# Reshaping a nanobody's interface with Meiotic coiled-coil protein 1

The nanobody covered a surface built from strands, a helix and adjoining loops, with hydrophobic side chains lying among polar groups and exposed backbone. This surface belonged to Meiotic coiled-coil protein 1 from Nototheniidae, possibly represented here by a single domain.

Target sequence: MAGVMRLLVILEEDSRIKLELPNGIPSSVDEVIQEIKNFCGLTNDIRLQYKDADFGTWVNLTSTSELKDLATLKVINVVPSDFILRASGILCG

Starting nanobody: QVQLQESGGGLVQPGGSLRLSCAASGTDVSRNYMGWYRQAPGKERELVASIFGTGQTNYAESVEGRFTISRDNVKNTLYLQMNSLKPEDTAMYYCRDYNYSSWGQGTQVTVSS

Computed backbone of the complex, before any changes:
């Protein structure tokens, strides 16, 4: 765990790349995002999901404490949610 | 403004080869995550091949070993070399910079005996 962190990063269904984080686990998810963006050549806002062992499904990465070496991360584009606007009643028309 | 111009498509017999080109402006082919996608009639658009900012490449399983993505950083151009073409490769082919939402007009590839 000390040293280099290795990640499998998934950008889209058939797009995967191995990424090494040279200083191990960064202190924040934002730093992980920036490393992925620089390495892959991404400029959009993104968020990350990881495969949760307990639920067997993808969940949002909100803390780097959830990362371990050889983790798999899925990249998700960040867009305003129409669901949020509908739930608030602003777009009931 | 990003502009992508695909070319190089055509009609080819099974087993033949084609090389697609994507001339780009307003984006940096040498640094951005870029890819080739295809859409056959009645099907969803799918990723065929991509190249990461580092130059590492990625391929759909159906084209692995037959197609090669590459780039010319001086000409700011993305290429797709397609060998051993099969009828199931028939589709409209598009290039895309993942960081932008626009798509070009595409170039048609038709593989028919």
């Amino acid at each position: 765990m000390a040293g280099v962190m290795r990640l499998l990063v998934i950008l889209e269904e058939d797009s995967r790349i191995k990424l090494e984080l040279p200083n191990g686990i960064p202190s924040s998810v934002d730093e992980v995002i920036q490393e992925i963006k620089n390495f892959c050549g991404l400029t959009n806002d993104i968020r990350l999901q990881y495969k949760d062992a307990d639920f067997g499904t993808w969940v949002n990465l909100t803390s780097t404490s959830e990362l371990k070496d050889l983790a798999t991360l899925k990249v998700i584009n960040v867009v305003p949610s129409d669901f949020i606007l509908r739930a608030s009643g602003i777009l009931c028309g | 403004q990003v502009q992508l111009q695909e070319s190089g498509g055509g009609l080819v017999q099974p087993g033949g080869s084609l090389r697609l080109s994507c001339a780009a402006s307003g984006t940096d082919v040498s640094r951005n995550y870029m890819g080739w996608y295809r859409q056959a009639p009645g099907k969803e658009r799918e990723l065929v091949a991509s190249i990461f900012g580092t130059g590492q490449t990625n391929y759909a399983e159906s084209v692995e070993g037959r197609f090669t993505i590459s780039r010319d950083n001086v000409k700011n151009t993305l290429y797709l070399q397609m060998n051993s073409l099969k009828p199931e490769d028939t589709a409209m082919y598009y290039c895309r910079d993942y960081n932008y939402s626009s798509w070009g007009q595409g170039t048609q590839v038709t593989v028919s005996s």

All structures and binding outcomes here were predictions drawn from computed models of the interface, not measurements. Residues were numbered sequentially along each chain, without an antibody numbering scheme.

At the start, the binder's Tyr33 in CDR1 and framework residues Tyr37 and Leu47 gathered around target Glu12. CDR2 spanned target Leu11, Asp14, Ser15 and Ile17 and the helix residues Phe39 and Cys40, while CDR3 reached Leu11 and the loop from Gly41 to Thr43. Each variant was made from, and compared with, the best design so far, called the reference.

## CDR2 between strand and helix

Mutating phenylalanine 52 to tyrosine gave a variant that was predicted to bind better. The phenylalanine had rested against target Leu11, Ile17 and Cys40. Tyrosine kept that packing and added hydrogen bonds to target Ser15 and the backbone of Arg16, although the binder's Tyr33 lost contact with Leu42 and its Asn58 with Ser15. The hydroxyl probably helped by finding polar partners at the rim of a hydrophobic patch. This variant became the reference.

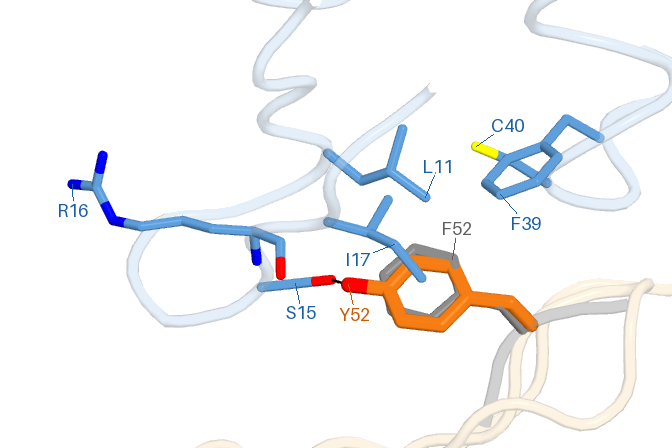
Phenylalanine 52 to tyrosine, with the old side chain in gray, the new one in orange and target residues, including Leu11, Ser15, Arg16, Ile17 and Cys40, in blue. Dashes in these pictures mark polar contacts in a single prediction; only those that persist from model to model count as bonds in the text.

The combination of tyrosine 52 to phenylalanine, glycine 53 to glutamine and tyrosine 98 to tryptophan was predicted to bind far worse. Position 52 gave up its hydrogen bonds. Gln53 reached the backbone of target Asn38 but lacked glycine's backbone bond to Cys40, and Trp98 left target Leu11 and Glu12 for Ile46, Val75 and Asn77. This variant alone could not show which change mattered most.

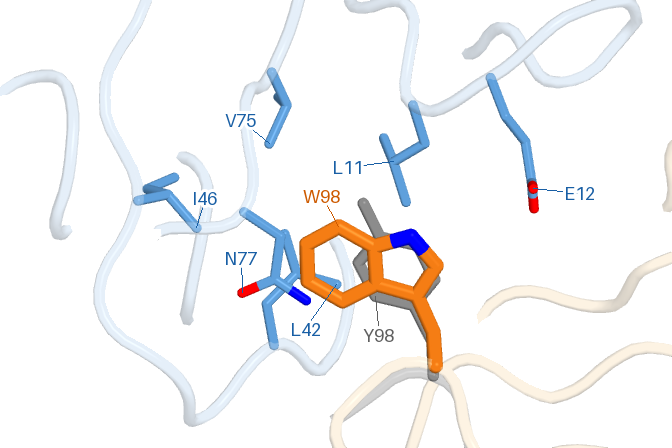
Tyrosine 98 to tryptophan among target Leu11, Glu12, Leu42, Ile46, Val75 and Asn77.

Changing tyrosine 52 to phenylalanine, glycine 53 to arginine and asparagine 58 to tyrosine was predicted to be damaging. Arg53 kept the backbone bond to target Cys40 and added bonds to Asn38, while Tyr58 lay against target Asp14 and Ser15. These gains evidently did not offset the costs, which may have included the hydrogen bonds lost at position 52.

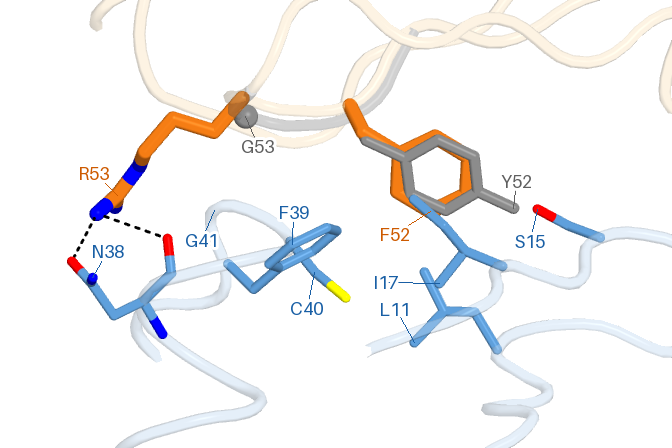
Tyrosine 52 to phenylalanine and glycine 53 to arginine, near target Ser15, Ile17, Asn38 and Cys40.

## CDR1 and CDR2 over the target's strands

On its own, tyrosine 33 to lysine was predicted to be highly damaging, and the complex could no longer be modelled with confidence. Tyr33 had packed against target Leu11 and Glu12, hydrogen-bonded to Glu12 and Ser15, and made a backbone bond to Gly41. Lysine might seem a natural partner for a glutamate, but a flexible charged chain probably could not replace a ring that both covered and bonded to this surface.

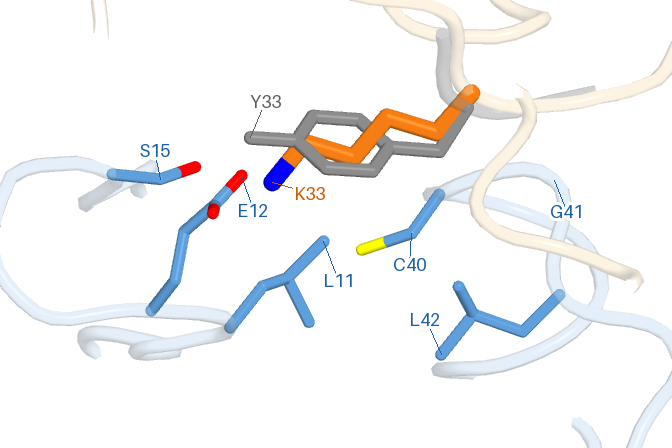
Tyrosine 33 to lysine, overlaid on the reference pose beside target Leu11, Glu12, Ser15 and Gly41.

A variant carrying tyrosine 33 to serine, tyrosine 52 to arginine and tyrosine 98 to tryptophan was predicted to bind much worse. The nanobody settled in a different orientation, where Ser33 and Arg52 only grazed the target and Trp98 occupied the patch of Leu11, Ile17 and Cys40 that Tyr52 had covered. Removing the rings at 33 and 52 together may have released the original binding mode.

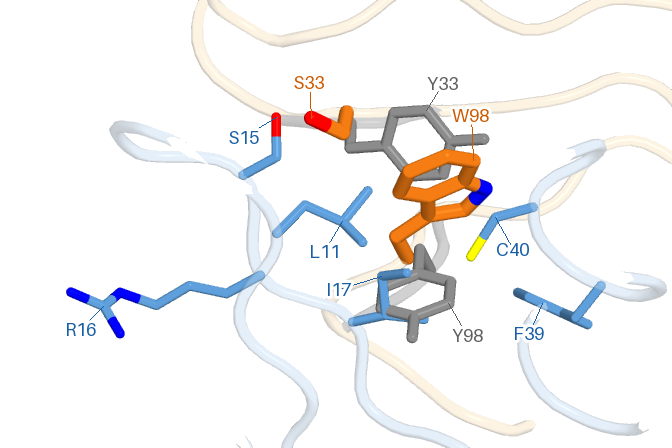
Tyrosine 98 to tryptophan and tyrosine 33 to serine, with the old binder overlaid on the new pose near target Leu11, Ser15, Ile17 and Cys40.

Predicted binding also fell steeply with tyrosine 52 to lysine, which yielded no reliable placement of the nanobody. The tyrosine had sat against target Leu11, Ile17 and Cys40, where burying a positive charge would probably be costly.

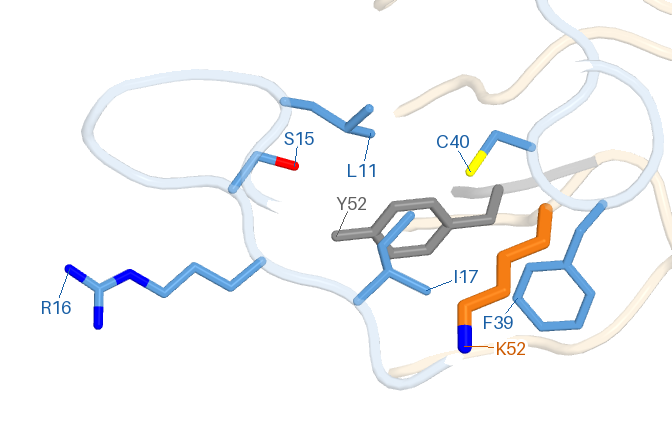
Tyrosine 52 to lysine beside target Leu11, Ser15, Arg16, Ile17 and Cys40.

## CDR3 beside the target's loop

Tyrosine 98 to tryptophan, made alone, was predicted to be tolerated, with binding about unchanged. The tyrosine had bonded to the backbone of target Leu11 and packed against Leu11, Glu12 and Leu42. Tryptophan kept only Leu42 from that set but reached Val75 and Asn77, apparently an even trade. This suggested that the earlier variants containing Trp98 had suffered mainly from their other mutations. The reference kept Tyr98.

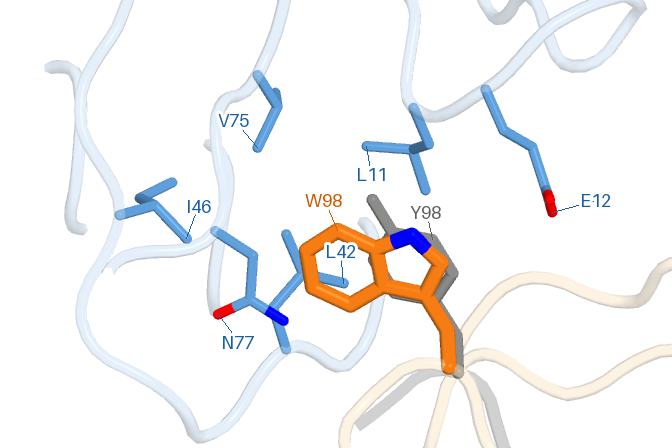
Tyrosine 98 to tryptophan, shown with target Leu11, Glu12, Leu42, Val75 and Asn77.

## CDR2 at the edges of the site

The change of asparagine 58 to aspartate was predicted to be severely damaging. Asn58 had hydrogen-bonded to the backbone of target Asp14, whereas Asp58 merely brushed Arg16. Aspartate has nearly the same shape but lacks the amide's hydrogen-bond donor, and its negative charge may have been unwelcome near Asp14.

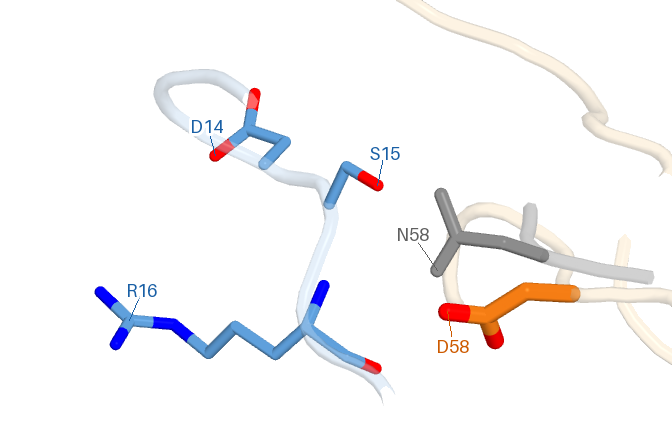
Asparagine 58 to aspartate next to target Asp14, Ser15 and Arg16.

With glycine 53 to serine, the nanobody was predicted to bind worse. Serine preserved the backbone bond to target Cys40 and added bonds to the backbone of Asn38 and Phe39, while the binder's Tyr98 lost its packing against Leu11. The contacts did not readily explain the decline. Glycine may have allowed a close approach or backbone shape that even a small side chain disturbed.

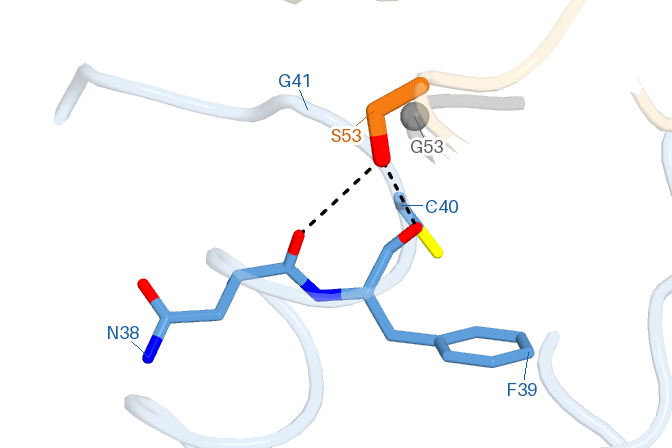
Glycine 53 to serine against target Asn38, Phe39, Cys40 and Gly41.

Taken singly, asparagine 58 to tyrosine was predicted to bind far worse. Tyrosine still bonded to the backbone of target Asp14 and added packing against Asp14 and Ser15, so the contacts left the result unexplained. The drop exceeded that of the earlier triple mutant containing Tyr58, a warning that effects need not add up.

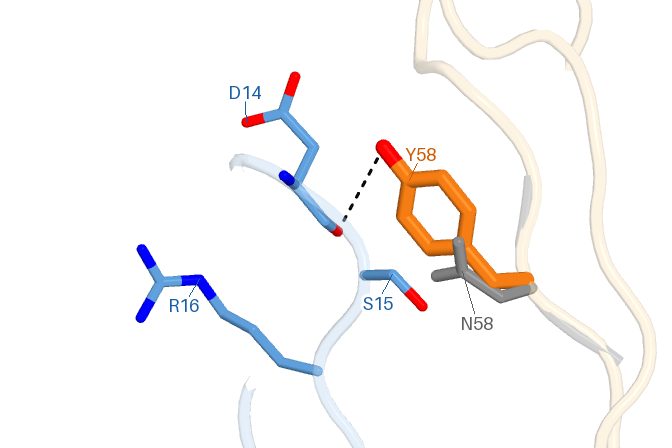
Asparagine 58 to tyrosine alongside target Asp14, Ser15 and Arg16.

A large loss in predicted binding followed glycine 53 to tryptophan, and no trustworthy complex emerged. Glycine had brought the binder's backbone up to target Cys40, an arrangement that probably left little room for a bulky indole ring.

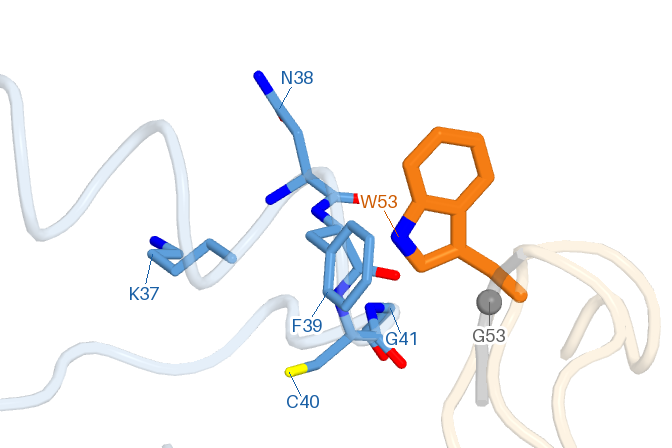
Glycine 53 to tryptophan, overlaid on the reference pose beside target Lys37 to Gly41.

## CDR1 and CDR2 across the strands and helix

Together, tyrosine 33 to arginine, tyrosine 52 to arginine and asparagine 58 to leucine were predicted to be very damaging. The model could not place this nanobody confidently. The mutations put charges where rings had covered target Leu11 and removed the amide that had bonded to Asp14, and any of these changes could have contributed.

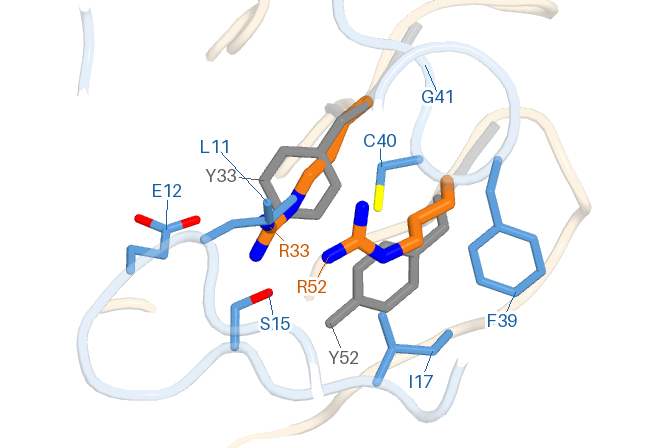
Tyrosine 33 to arginine and tyrosine 52 to arginine, overlaid on the reference pose near target Leu11, Glu12, Ser15, Ile17 and Cys40.

The variant with tyrosine 52 to glutamate was predicted to bind much worse, again without a dependable pose. Since lysine had fared similarly, the patch formed by target Leu11, Ile17 and Cys40 appeared to disfavor charge of either sign.

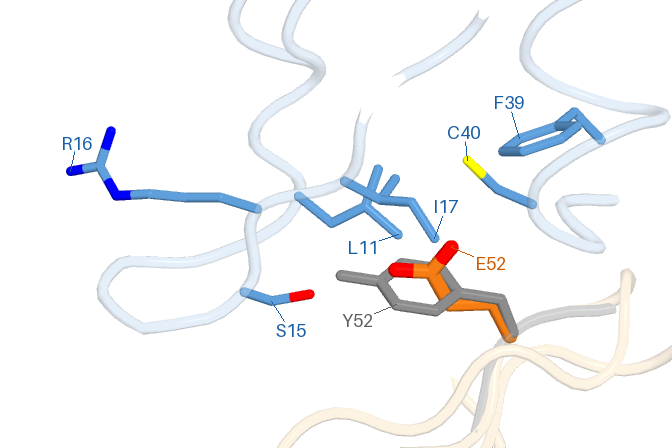
Tyrosine 52 to glutamate, overlaid on the reference pose among target Leu11, Arg16, Ile17 and Cys40.

By itself, glycine 53 to glutamine was predicted to be strongly damaging. The backbone bond to target Cys40 disappeared, and glutamine only skimmed the stretch from Asn38 to Gly41. The binder's Asn58 also switched from target Asp14 to Ser15, suggesting that CDR2 had shifted. This mutation could therefore have accounted for much of the loss in the earlier triple mutant that contained it.

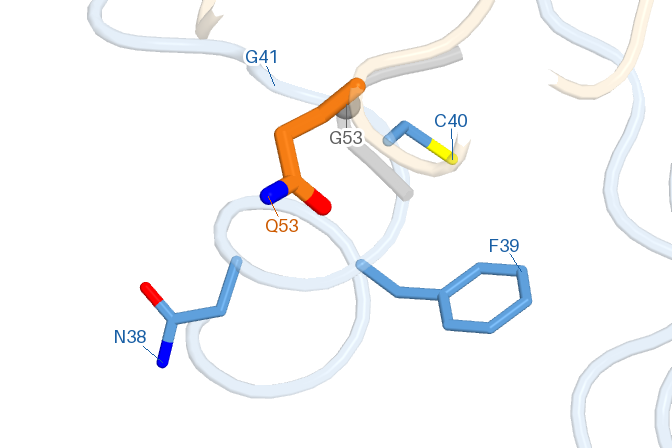
Glycine 53 to glutamine facing target Asn38, Phe39, Cys40 and Gly41.

Combining serine 50 to proline, tyrosine 52 to histidine and glycine 53 to serine produced a variant predicted to bind far worse, with no convincing bound arrangement. The binder's Ser50 had made only glancing contact with target Ser15, but proline could have distorted the backbone leading into CDR2. Ser53 had already been unfavorable alone, and the effects of Pro50 and His52 could not be separated.

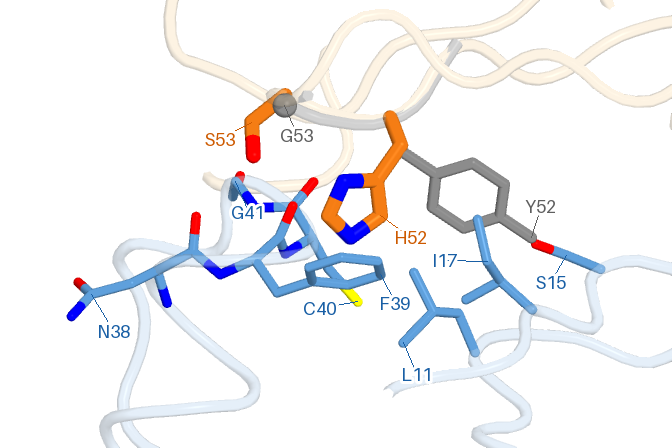
Tyrosine 52 to histidine and glycine 53 to serine, overlaid on the reference pose near target Ser15, Ile17, Phe39 and Cys40.

Replacing tyrosine 52 with threonine was predicted to be tolerated, binding about as well as the reference. Threonine lost target Leu11 and the hydrogen bonds to Ser15 and Arg16, but packed against Ile17, Phe39 and Cys40. Elsewhere, the binder's Tyr33 lost Glu12 and gained a backbone bond to Cys40, and its Thr54 bonded to the backbone of Phe39. A small, uncharged residue thus seemed able to substitute for the ring through closer engagement of the helix. The reference retained Tyr52.

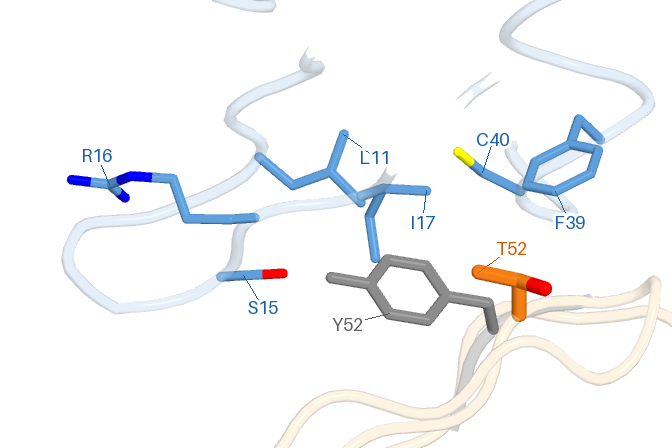
Tyrosine 52 to threonine with target Leu11, Ser15, Ile17, Phe39 and Cys40.

## The CDRs along the helix and following loop

Predicted binding hardly changed with asparagine 32 to leucine. Both side chains made only marginal contact with target Cys40, Gly41 and Thr43, so exchanging a polar group for a hydrophobic one probably had little to act on. The mutation was not carried forward.

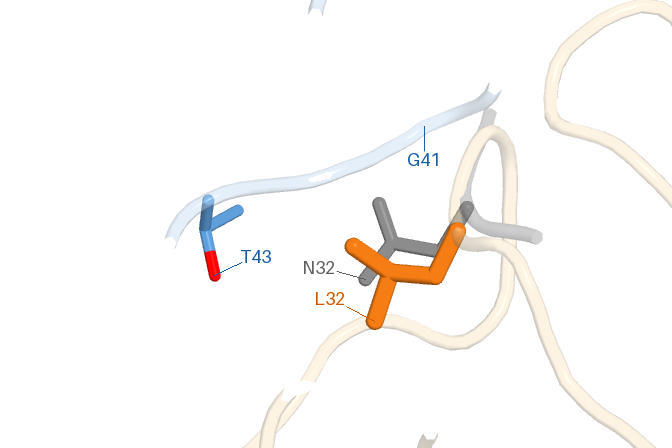
Asparagine 32 to leucine near target Gly41 and Thr43.

Mutating glycine 53 to valine was predicted to be highly damaging and left the binding mode uncertain. Valine branches right beside the backbone, which probably conflicted with the close approach glycine had made to target Cys40.

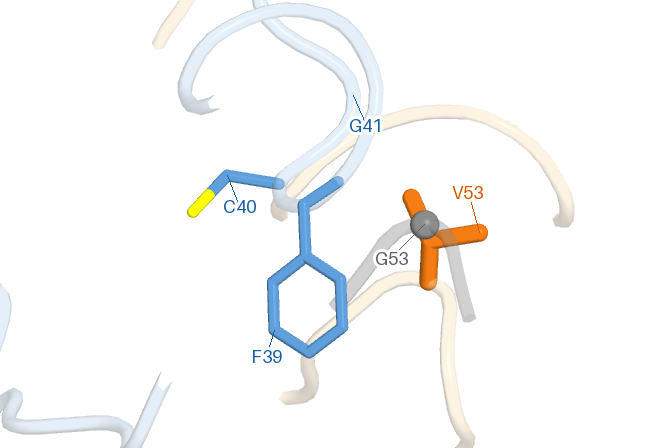
Glycine 53 to valine, overlaid on the reference pose by target Phe39, Cys40 and Gly41.

A variant joining threonine 54 to serine, tyrosine 98 to tryptophan and asparagine 99 to glutamine was predicted to bind better. Ser54 kept threonine's packing against target Phe39 and added a backbone bond to it. Trp98 gave up tyrosine's contact with Glu12 and its hydrogen bond to Leu11, but packed against target Leu11, Leu42, Val75 and Asn77.

Asn99 had bonded to the backbone of target Gly41 and Thr43. The longer Gln99 bonded to the backbone of Thr43 and Asn44 and to Asn77, while still lying against Leu42. Because Trp98 alone had been neutral, the gain presumably needed Ser54, Gln99 or an interplay among the mutations. This variant became the reference.

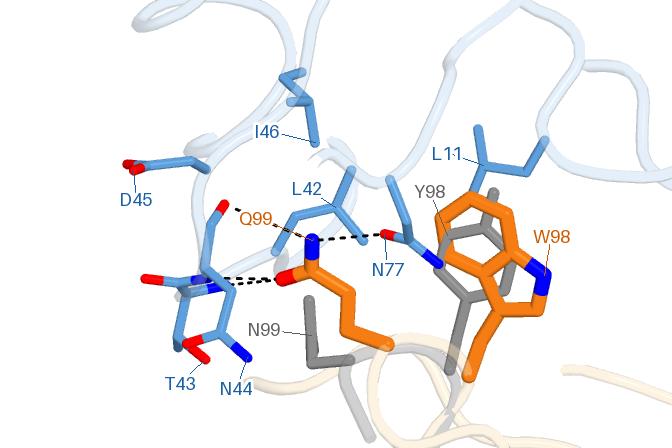
Asparagine 99 to glutamine and tyrosine 98 to tryptophan, with the old binder overlaid on the new pose near target Leu11, Leu42, Thr43, Asn44 and Asn77.

## The whole interface

The best design overall carried phenylalanine 52 to tyrosine, threonine 54 to serine, tyrosine 98 to tryptophan and asparagine 99 to glutamine. It was predicted to bind better than the starting nanobody, and its interface was modelled with moderate confidence.

Final nanobody: QVQLQESGGGLVQPGGSLRLSCAASGTDVSRNYMGWYRQAPGKERELVASIYGSGQTNYAESVEGRFTISRDNVKNTLYLQMNSLKPEDTAMYYCRDWQYSSWGQGTQVTVSS

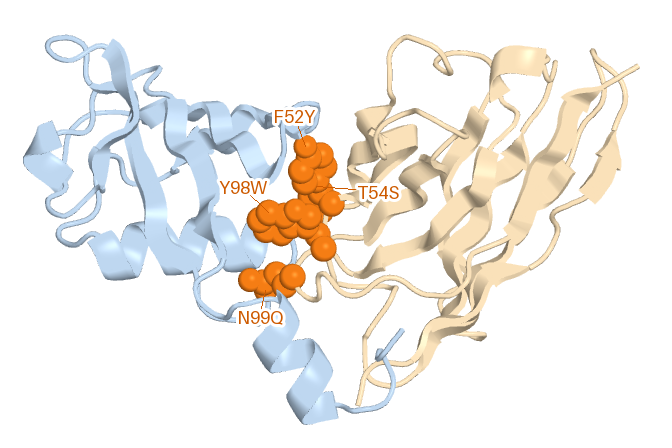
The final complex, with the target in pale blue, the binder in pale orange and the side chains that differ from the start as orange spheres.

The predictions favored a binder that covered the target's hydrophobic residues with uncharged side chains and hydrogen-bonded to the polar groups around them. Binder Tyr33 did both at target Leu11, Glu12 and Ser15, supported at Glu12 by the unmutated Tyr37 and Leu47. Over target Ile17 and Cys40, position 52 did best as tyrosine or threonine. Position 53 favored glycine, with its backbone bonded to Cys40, and position 58 favored asparagine, bonded to the backbone of Asp14.

In CDR3, position 98 accepted either tyrosine or tryptophan against target Leu42. Tryptophan there, Gln99 reaching target Asn44 and Asn77, and Ser54 against target Phe39 were predicted to be advantageous as a set. The predictions argued against lysine in place of Tyr33, a charge at 52, aspartate or tyrosine at 58, and every side chain tried at 53, even where the replacement made additional contacts.